The starting design is a nanobody that lies against a helical surface of its target, an ArpU family transcriptional regulator from Paenibacillus.

Target sequence: MSKDVRAPLEKLFSRYRLYKRSERMKSPTIETKITPSYEQRLHGNTNTISKPVEDAVLREIEITERRRSYISTVEKAVEMLDEPEREIIEMRYMQKDYICDYHVYDQLGIGNPTYRRRRDAAMERLNVLLETVIMDERSIV

Starting nanobody: QLQLVESGGGLVQAGGSMRLSCAASRNVDDVPVGWHRQAPGKQRELVAKIFVEFTIYADSVKGRFTISRDNTKNTVYLQMNSLKVEDTAVYYCAAFFASTRETYWGQGTQVTVSS

Computed backbone of the complex, before any changes:
């Protein structure tokens, strides 16, 4: 497996974990208050929100949606992997806490050569699926 | 099996616009779909690719071409504006399936840009 394939994907997964942690810190109540309550105040009571405050809220909504889209796209791509490969990627790269290669193949009950072969095959498939995400400048938020 | 059928090609004057369509025989919402082109005597090259909402473009078409899709019609579009003679080529739609590592290609549609 080429370092050229693994490094971009490992960076992508680091960003995935960061965005996923940010999403878990947000409550549905806060998001509901921001989106529907904000719309009601804008529609039903004109000139009550200053331009700088309105711009800040709109920017926060945009950032949140971009991050959610990034998360869902990475998860969709991983779901397309065959089960053995998917399980490896999910455990190794998509958990809240860092888990090293040894702990993954030990928990799965497979040898290191089999693990590495499956991991590398999965990463090559993901590179093709997620190239668009890696290279799209809008995905850098 | 997936079938891809391109349409919308033809003759257009330089500076003009044209929209290509790639109709898929089944849902392709969750796979990368791209437009490639091959001019006479040249290698086939990527023009644009879309996966979910993420897009990339060849440098030669950035700002002029837009890839998009309509999931209700299983169709991917390439809007081509400010066309140049250099854009003359056969345009192919392609979809990549990770599980089989297979790329499915359409038959292509000719785009000819006259000066």
């Amino acid at each position: 497996m080429s370092k050229d394939v693994r490094a971009p994907l490992e960076k992508l997964f680091s960003r995935y974990r960061l965005y996923k942690r940010s999403e878990r810190m947000k409550s549905p109540t806060i998001e509901t208050k921001i989106t529907p309550s904000y719309e009601q105040r804008l529609h039903g009571n004109t000139n009550t929100i200053s331009k700088p405050v309105e711009d800040a809220v709109l920017r926060e909504i945009e950032i949140t949606e971009r991050r959610r889209s990034y998360i869902s796209t990475v998860e969709k791509a991983v779901e397309m992997l065959d089960e053995p490969e998917r399980e490896i990627i999910e455990m190794r790269y998509m958990q809240k806490d860092y888990i090293c290669d040894y702990h993954v193949y030990d928990q799965l009950g497979i040898g290191n050569p089999t693990y590495r072969r499956r991991r590398d095959a999965a990463m090559e498939r993901l590179n093709v699926l997620l190239e668009t995400v890696i290279m799209d400048e809008r995905s850098i938020v | 099996q997936l079938q891809l059928v391109e349409s919308g090609g033809g003759l257009v004057q330089a500076g003009g616009s044209m929209r290509l369509s790639c109709a898929a025989s089944r849902n392709v919402d969750d796979v990368p779909v791209g437009w490639h082109r091959q001019a006479p005597g040249k290698q086939r090259e990527l023009v644009a690719k879309i996966f979910v909402e993420f897009t990339i473009y060849a440098d030669s078409v950035k700002g002029r071409f837009t890839i998009s899709r309509d999931n209700t019609k299983n169709t991917v579009y390439l809007q081509m504006n400010s066309l140049k003679v250099e854009d003359t080529a056969v345009y192919y739609c392609a979809a990549f399936f990770a599980s089989t590592r297979e790329t499915y290609w359409g038959q292509g549609t000719q785009v000819t840009v006259s000066s």

All structures and binding outcomes here come from computed models of the complex, not from measurements. Numbering is sequential along each chain rather than following an antibody scheme, and residues belong to the binder unless marked as the target's.

CDR2 supplies much of the starting interface. F51 and F54 both rest against target T73 and T132, I56 reaches target M135, and K49 forms a salt bridge with target E131. In CDR1, D30 meets target K76 and P32 meets target L129. In CDR3, F96 touches target V128, A98 touches target L129, and R101 lies near target R125. This design is the first baseline against which variants are compared.

What happens with K49R in CDR2, together with F96H and R101K in CDR3?

Result: Predicted binding is essentially unchanged, and the baseline stays. R49 keeps the salt bridge to target E131 and adds packing against target T132 and M135. H96 loses target V128, while K101 no longer stays near the like-charged target R125. The pose shifts, trading other contacts too, so gains and losses may cancel.

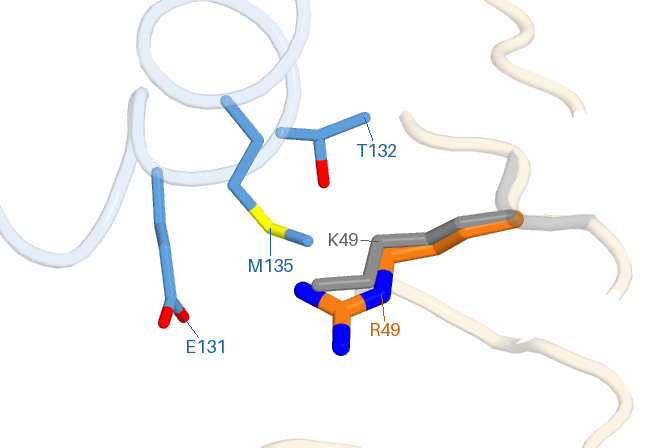
K49R beside target E131, T132 and M135, with the old binder laid onto the new pose, the old side chain gray, the new one orange and the target's residues blue. These views use one predicted model apiece and draw its polar contacts as dashes; the text goes by what most predictions agree on, which may be fewer bonds.

How does a variant with one mutation in each CDR, D30W, T55A and T100D, fare?

Result: It is predicted to bind far worse. D30 had touched target K76, and T55 had a backbone hydrogen bond to target D136, while T100 had no steady partner. No reliable pose emerges. A bulky tryptophan may fit poorly at position 30, but no single mutation can be blamed.

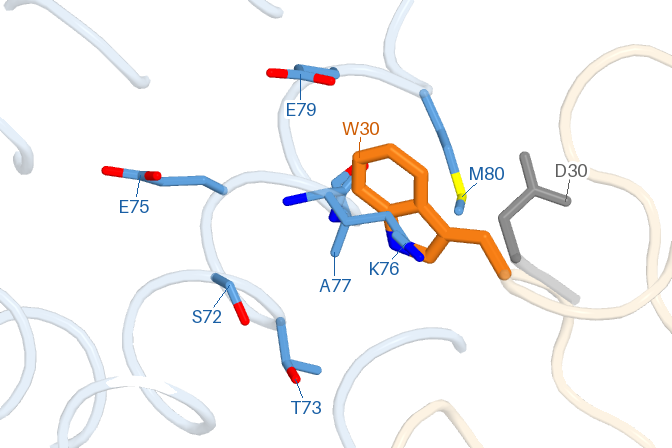
D30W laid onto the earlier pose, near target T73, K76 and M80.

What do V52L and I56V in CDR2 do alongside R101G in CDR3?

Result: The variant performs about the same in silico and is not kept. The longer L52 retains target T73 and reaches target K76, which D30 gives up. V56 still covers target T132 and M135, suggesting that a smaller hydrophobic group can serve there. G101 sheds the positive charge but only grazes target R125.

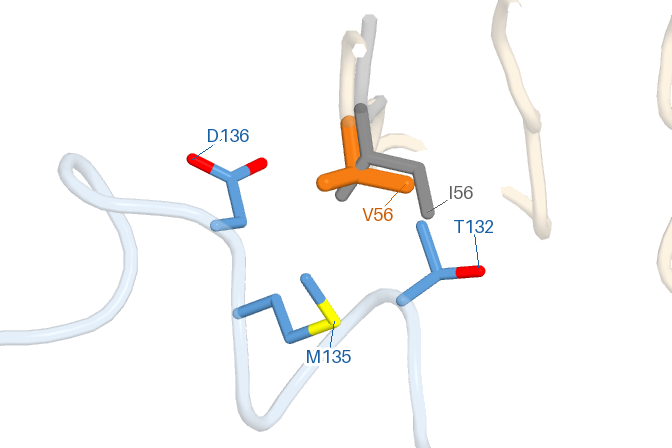
I56V with target T132, M135 and D136.

What is the effect of F51L alone, in CDR2?

Result: Predicted binding is sharply reduced. The phenylalanine had bridged two helical stretches, touching target T73 and A77 on one and target L129, L130 and T132 on the other. With leucine, the binder cannot be placed with confidence. Hydrophobicity alone seems insufficient without the ring's size and shape.

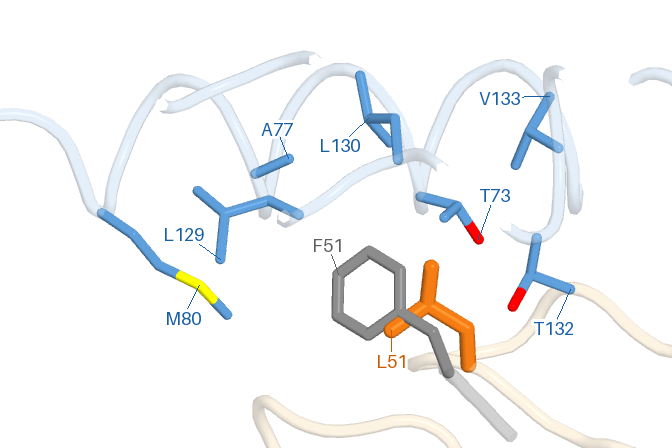
F51L among target T73, A77, L129, L130 and T132.

How does F96Y, in CDR3, compare with the baseline?

Result: It outperforms the baseline in silico and replaces it. Both rings lie against target V128, so the contacts do not explain the gain from the added hydroxyl.

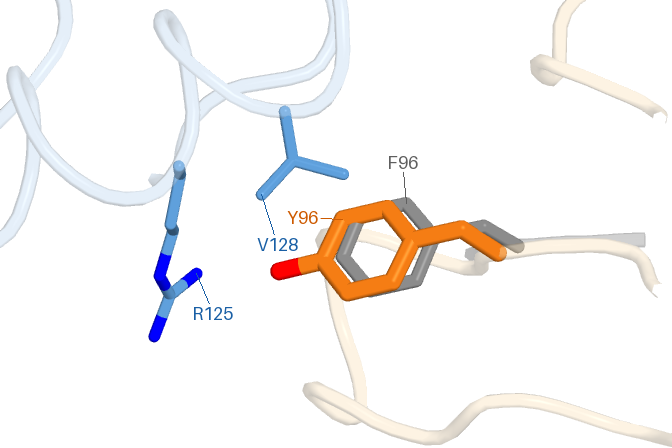
F96Y beside target R125 and V128.

With Y96 in place, what follows from I50L and V52T in CDR2 plus R101Y in CDR3?

Result: Predicted binding is improved, and all three mutations are carried forward. T52, similar in shape to valine, keeps the packing against target T73 and adds a hydrogen bond to it. Y101 lies against target R125 without arginine's like charge. Position 50 only brushes target T132, before and after. Elsewhere, E53 gains a salt bridge to target R66, and K49 a hydrogen bond to the backbone of target V128. New polar contacts and less repulsion may both help, but their shares cannot be separated.

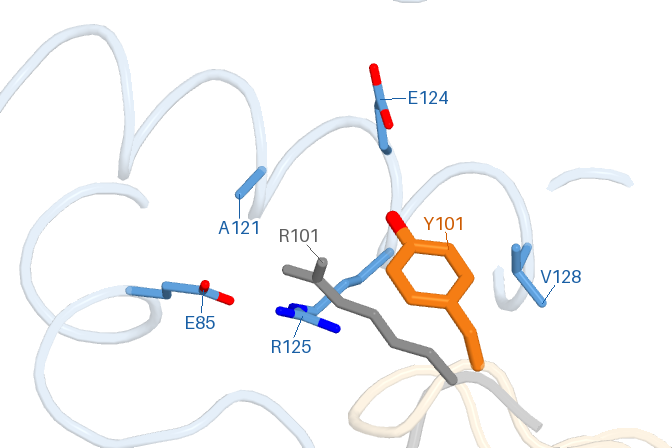
R101Y near target E124, R125 and V128.

What does Y101Q do to CDR3 of this new baseline?

Result: The variant is expected to be a much weaker binder. Tyrosine had rested against target R125, and glutamine yields no dependable pose. The ring may matter in this setting, although earlier designs docked without it.

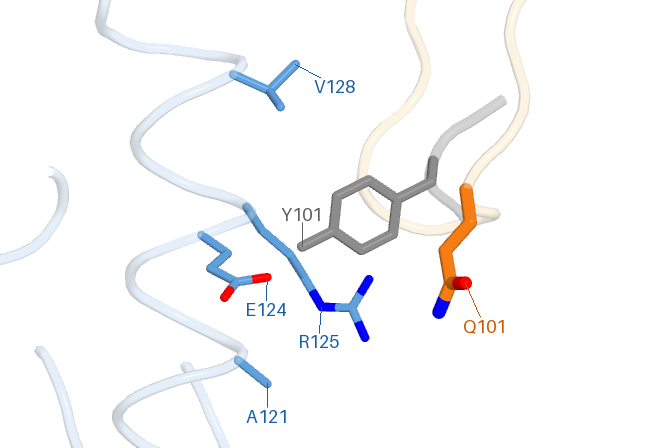
Y101Q laid onto the earlier pose, near target E124, R125 and V128.

How does F51N, a polar substitution in CDR2, perform?

Result: It is computed to be highly unfavorable. In the baseline, F51 contacts target T73, L129 and T132, whereas the variant's placement is uncertain. A small amide probably cannot fill this largely nonpolar site, and burying it would cost hydrogen bonds to water.

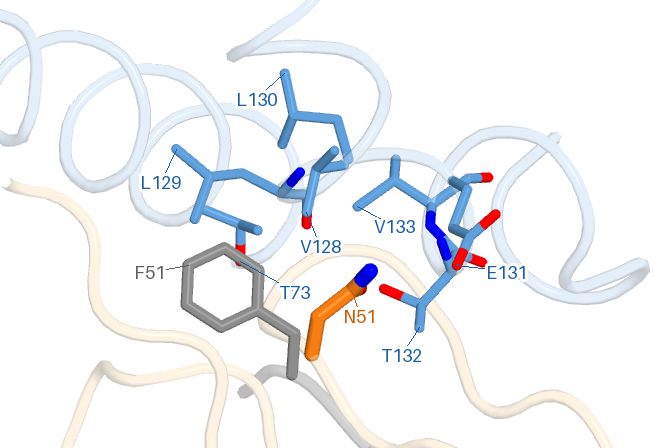
F51N laid onto the earlier pose, among target T73, L129 and T132.

What if CDR2 takes F51L, T52A and F54L together?

Result: Predicted binding is greatly reduced, with no convincing pose. Alanine lacks the hydroxyl of T52, which had bonded to target T73, and leucine replaces the F54 ring that spanned target S69, Y70, V133 and their neighbors. Given its earlier effect alone, F51L could account for the drop.

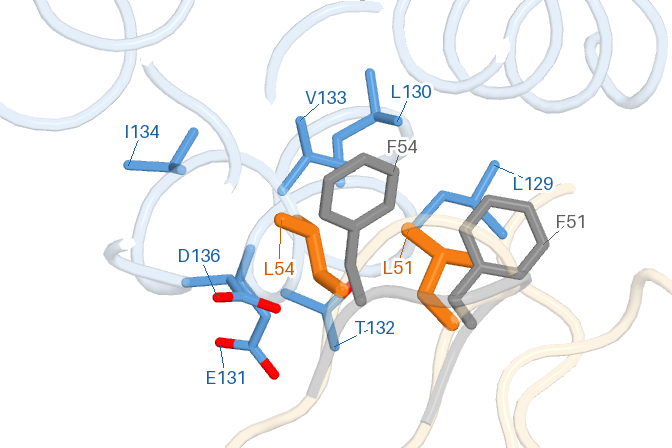
F54L and F51L laid onto the earlier pose, near target L129, T132, V133 and D136.

What comes of P32R in CDR1 with K49R and E53D in CDR2?

Result: This variant underperforms badly in silico and finds no trustworthy pose. P32 had touched target L129, a nonpolar partner ill suited to a charge. K49 and E53 had formed salt bridges with target E131 and R66, and the shorter aspartate may not reach. K49R was tolerated in an earlier combination, making the other mutations likelier causes.

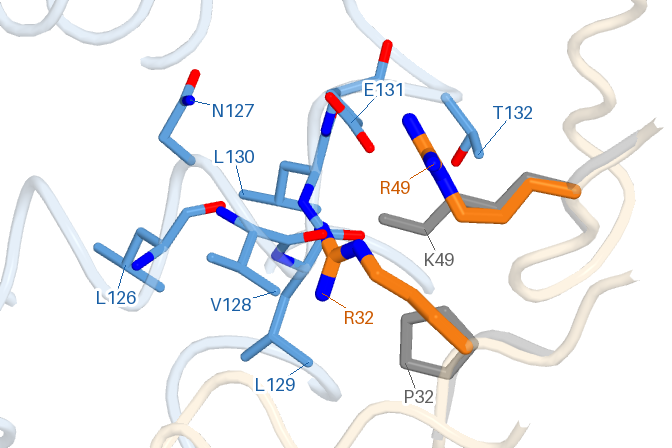
P32R and K49R laid onto the earlier pose, near target V128, L129 and E131.

How does P32E fare as the only mutation?

Result: It is predicted to bind far worse. Proline had sat against target L129, and the glutamate variant has no well-defined placement. Both charges have now fared poorly here, which suggests a preference for nonpolar side chains, though altered loop shape could contribute.

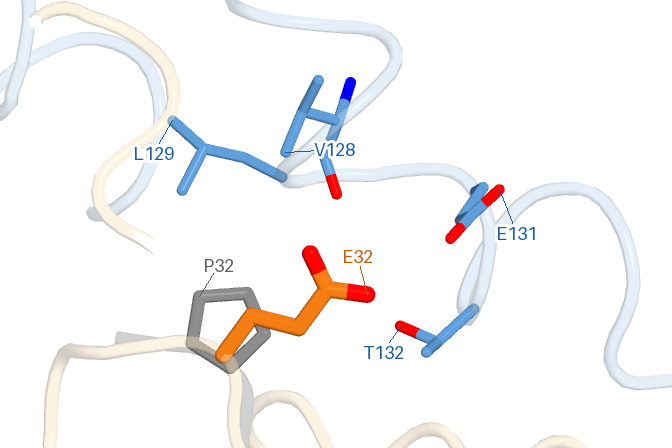
P32E laid onto the earlier pose, beside target V128 and L129.

What is the outcome of D30N in CDR1 with F51L and F54Y in CDR2?

Result: The combination is computed to be strongly unfavorable, and its pose is unresolved. D30N removes the charge that paired with target K76, and F54Y adds a hydroxyl to a closely surrounded ring. F51L is present again, so neither of those can be judged separately.

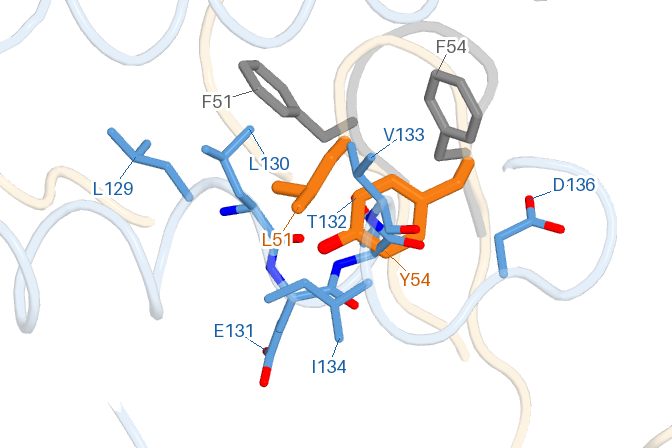
F54Y and F51L laid onto the earlier pose, near target L129, T132, V133 and D136.

What does I56N do in CDR2?

Result: Predicted binding is reduced. Isoleucine had covered target E131, T132 and M135, and asparagine keeps only the last. K49 also loses its hydrogen bond to target V128, and E53 its salt bridge to target R66. Since valine preserved the packing in an earlier variant, polarity seems a likelier problem than size.

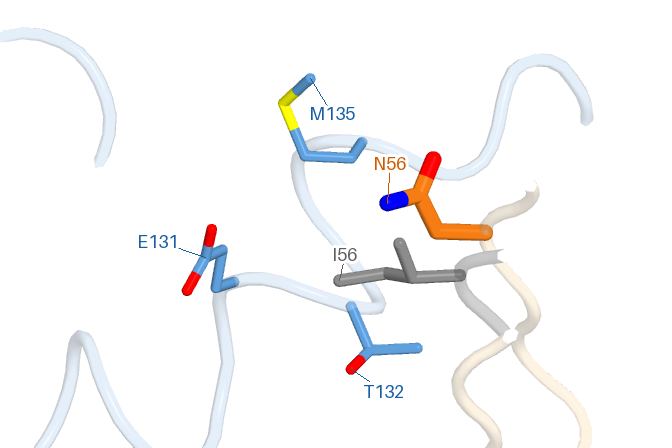
I56N with target E131, T132 and M135.

How do T52A and F54L in CDR2 perform with Y101R in CDR3?

Result: A far weaker binder is expected, with no credible pose. The mutations alter the hydrogen-bond partner of target T73, remove the broadly packed F54 ring and return a positive charge beside target R125. Keeping F51 is evidently not enough, but the individual costs are unknown.

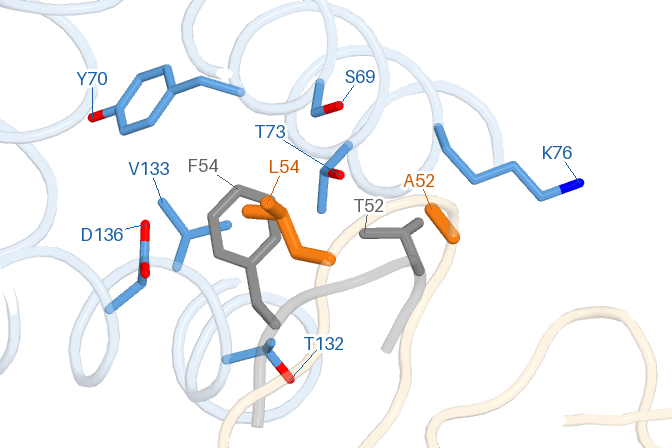
F54L and T52A near target S69, Y70, T73 and V133.

What happens when V31Y in CDR1 joins A98R and S99R in CDR3?

Result: Predicted binding is steeply reduced, and the complex cannot be modeled reliably. V31 had no steady contact, but A98 had nestled against target R125, V128 and L129, and both A98 and S99 had backbone hydrogen bonds to target R125. Two arginines there plausibly bring crowding and repulsion.

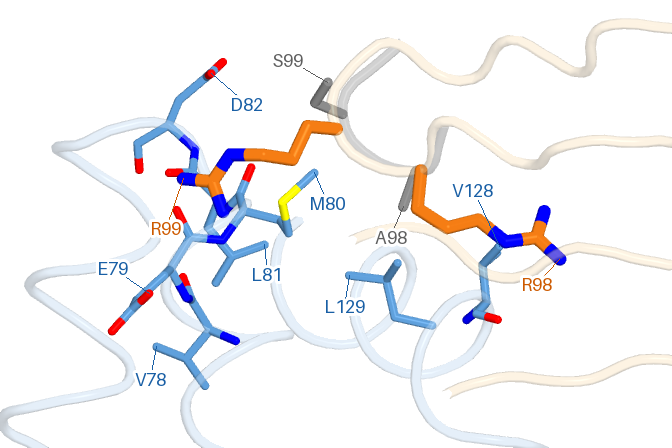
A98R and S99R laid onto the earlier pose, near target M80, V128 and L129.

What about F51H and T55E in CDR2, combined with A98Y in CDR3?

Result: The variant underperforms by a wide margin in silico, leaving its pose in doubt. Histidine offers a smaller, more polar ring where F51 met target L129. Glutamate puts an acid near target D136, to which T55 had a backbone hydrogen bond, and tyrosine may overfill alanine's site. Any of these could contribute.

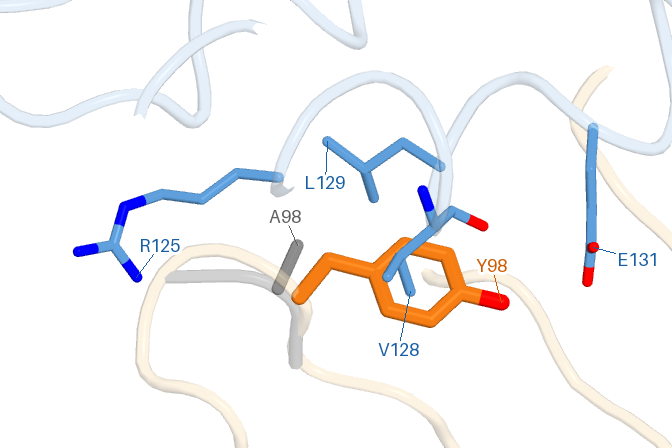
A98Y laid onto the earlier pose, beside target R125, V128 and L129.

How does A98D alone, in CDR3, affect the design?

Result: It is computed to be very unfavorable. An acid might seem a good partner for target R125, but alanine also touched the nonpolar target V128 and L129. No secure pose is found, perhaps because burying a carboxylate there costs more than the attraction repays.

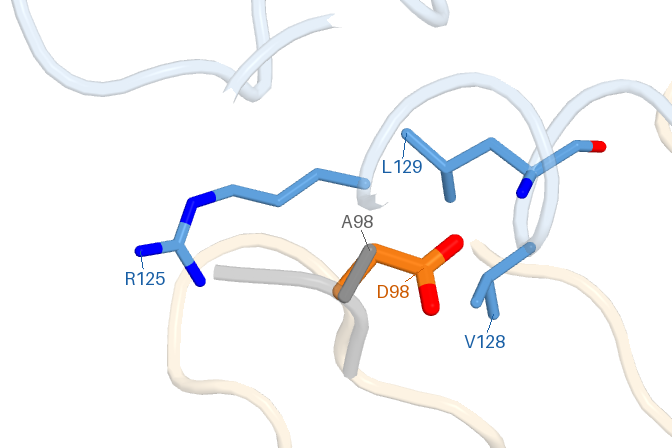
A98D laid onto the earlier pose, beside target R125, V128 and L129.

What results from P32L in CDR1 together with S99E and Y101Q in CDR3?

Result: The variant is predicted to bind far better and becomes the baseline. L32 touches target V128 as well as L129, and Y96 now packs against both. E99 exchanges serine's backbone hydrogen bond to target R125 for contact with target M80, which A98 also reaches. Q101 still lies against target R125, while D30 and K49 give up some contacts. Fuller coverage of the nonpolar patch may explain the gain, though neither P32L nor S99E is tested alone. Y101Q by itself was strongly unfavorable, so its effect appears to be altered or outweighed by its companions.

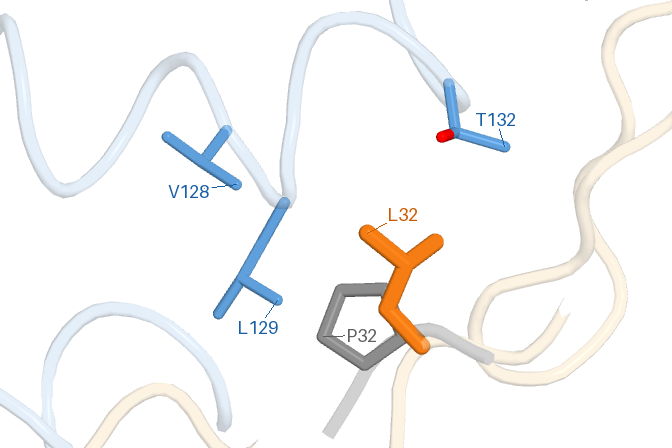
P32L with target V128, L129 and T132.

This variant is the best design overall and is predicted to bind far better than the start, with a confidently modeled interface. It carries P32L, I50L, V52T, F96Y, S99E and R101Q.

Final nanobody: QLQLVESGGGLVQAGGSMRLSCAASRNVDDVLVGWHRQAPGKQRELVAKLFTEFTIYADSVKGRFTISRDNTKNTVYLQMNSLKVEDTAVYYCAAYFAETQETYWGQGTQVTVSS

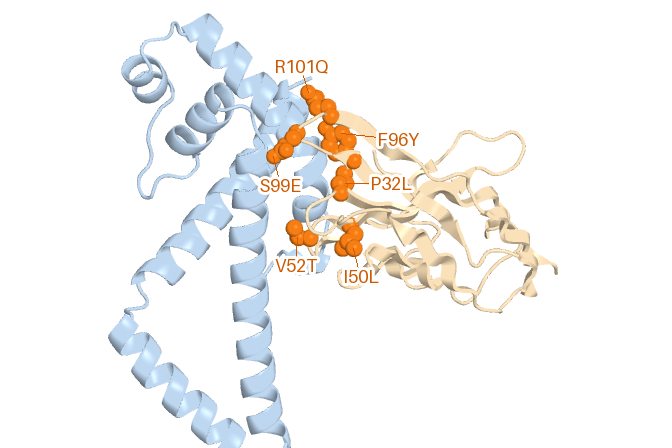
The final complex, with the target pale blue, the binder pale orange and side chains that differ from the start as orange spheres.

Against this target, the predictions favor a CDR2 that lays aromatic rings across the helices bearing target T73 and T132. The case for F51 is clearest, since both leucine and asparagine fare poorly on their own. F54 packs widely, though it is only changed in combinations. Position 56 suits a branched hydrophobic side chain against target T132 and M135. Around this core, the best model pairs D30 with target K76 and K49 with target E131, and has hydrogen bonds from T52 to target T73, E53 to target S69 and, through the backbone, T55 to target D136.

Over target M80, V128 and L129, the predictions favor leucine at 32, tyrosine at 96 and a small alanine at 98, accompanied by E99. An uncharged residue at 101 faces target R125 in the leading designs, but which one suits depends on the other mutations. The changes to avoid, on this computed evidence, are losing the phenyl ring at 51, making 56 polar, and placing charge at 32 or 98.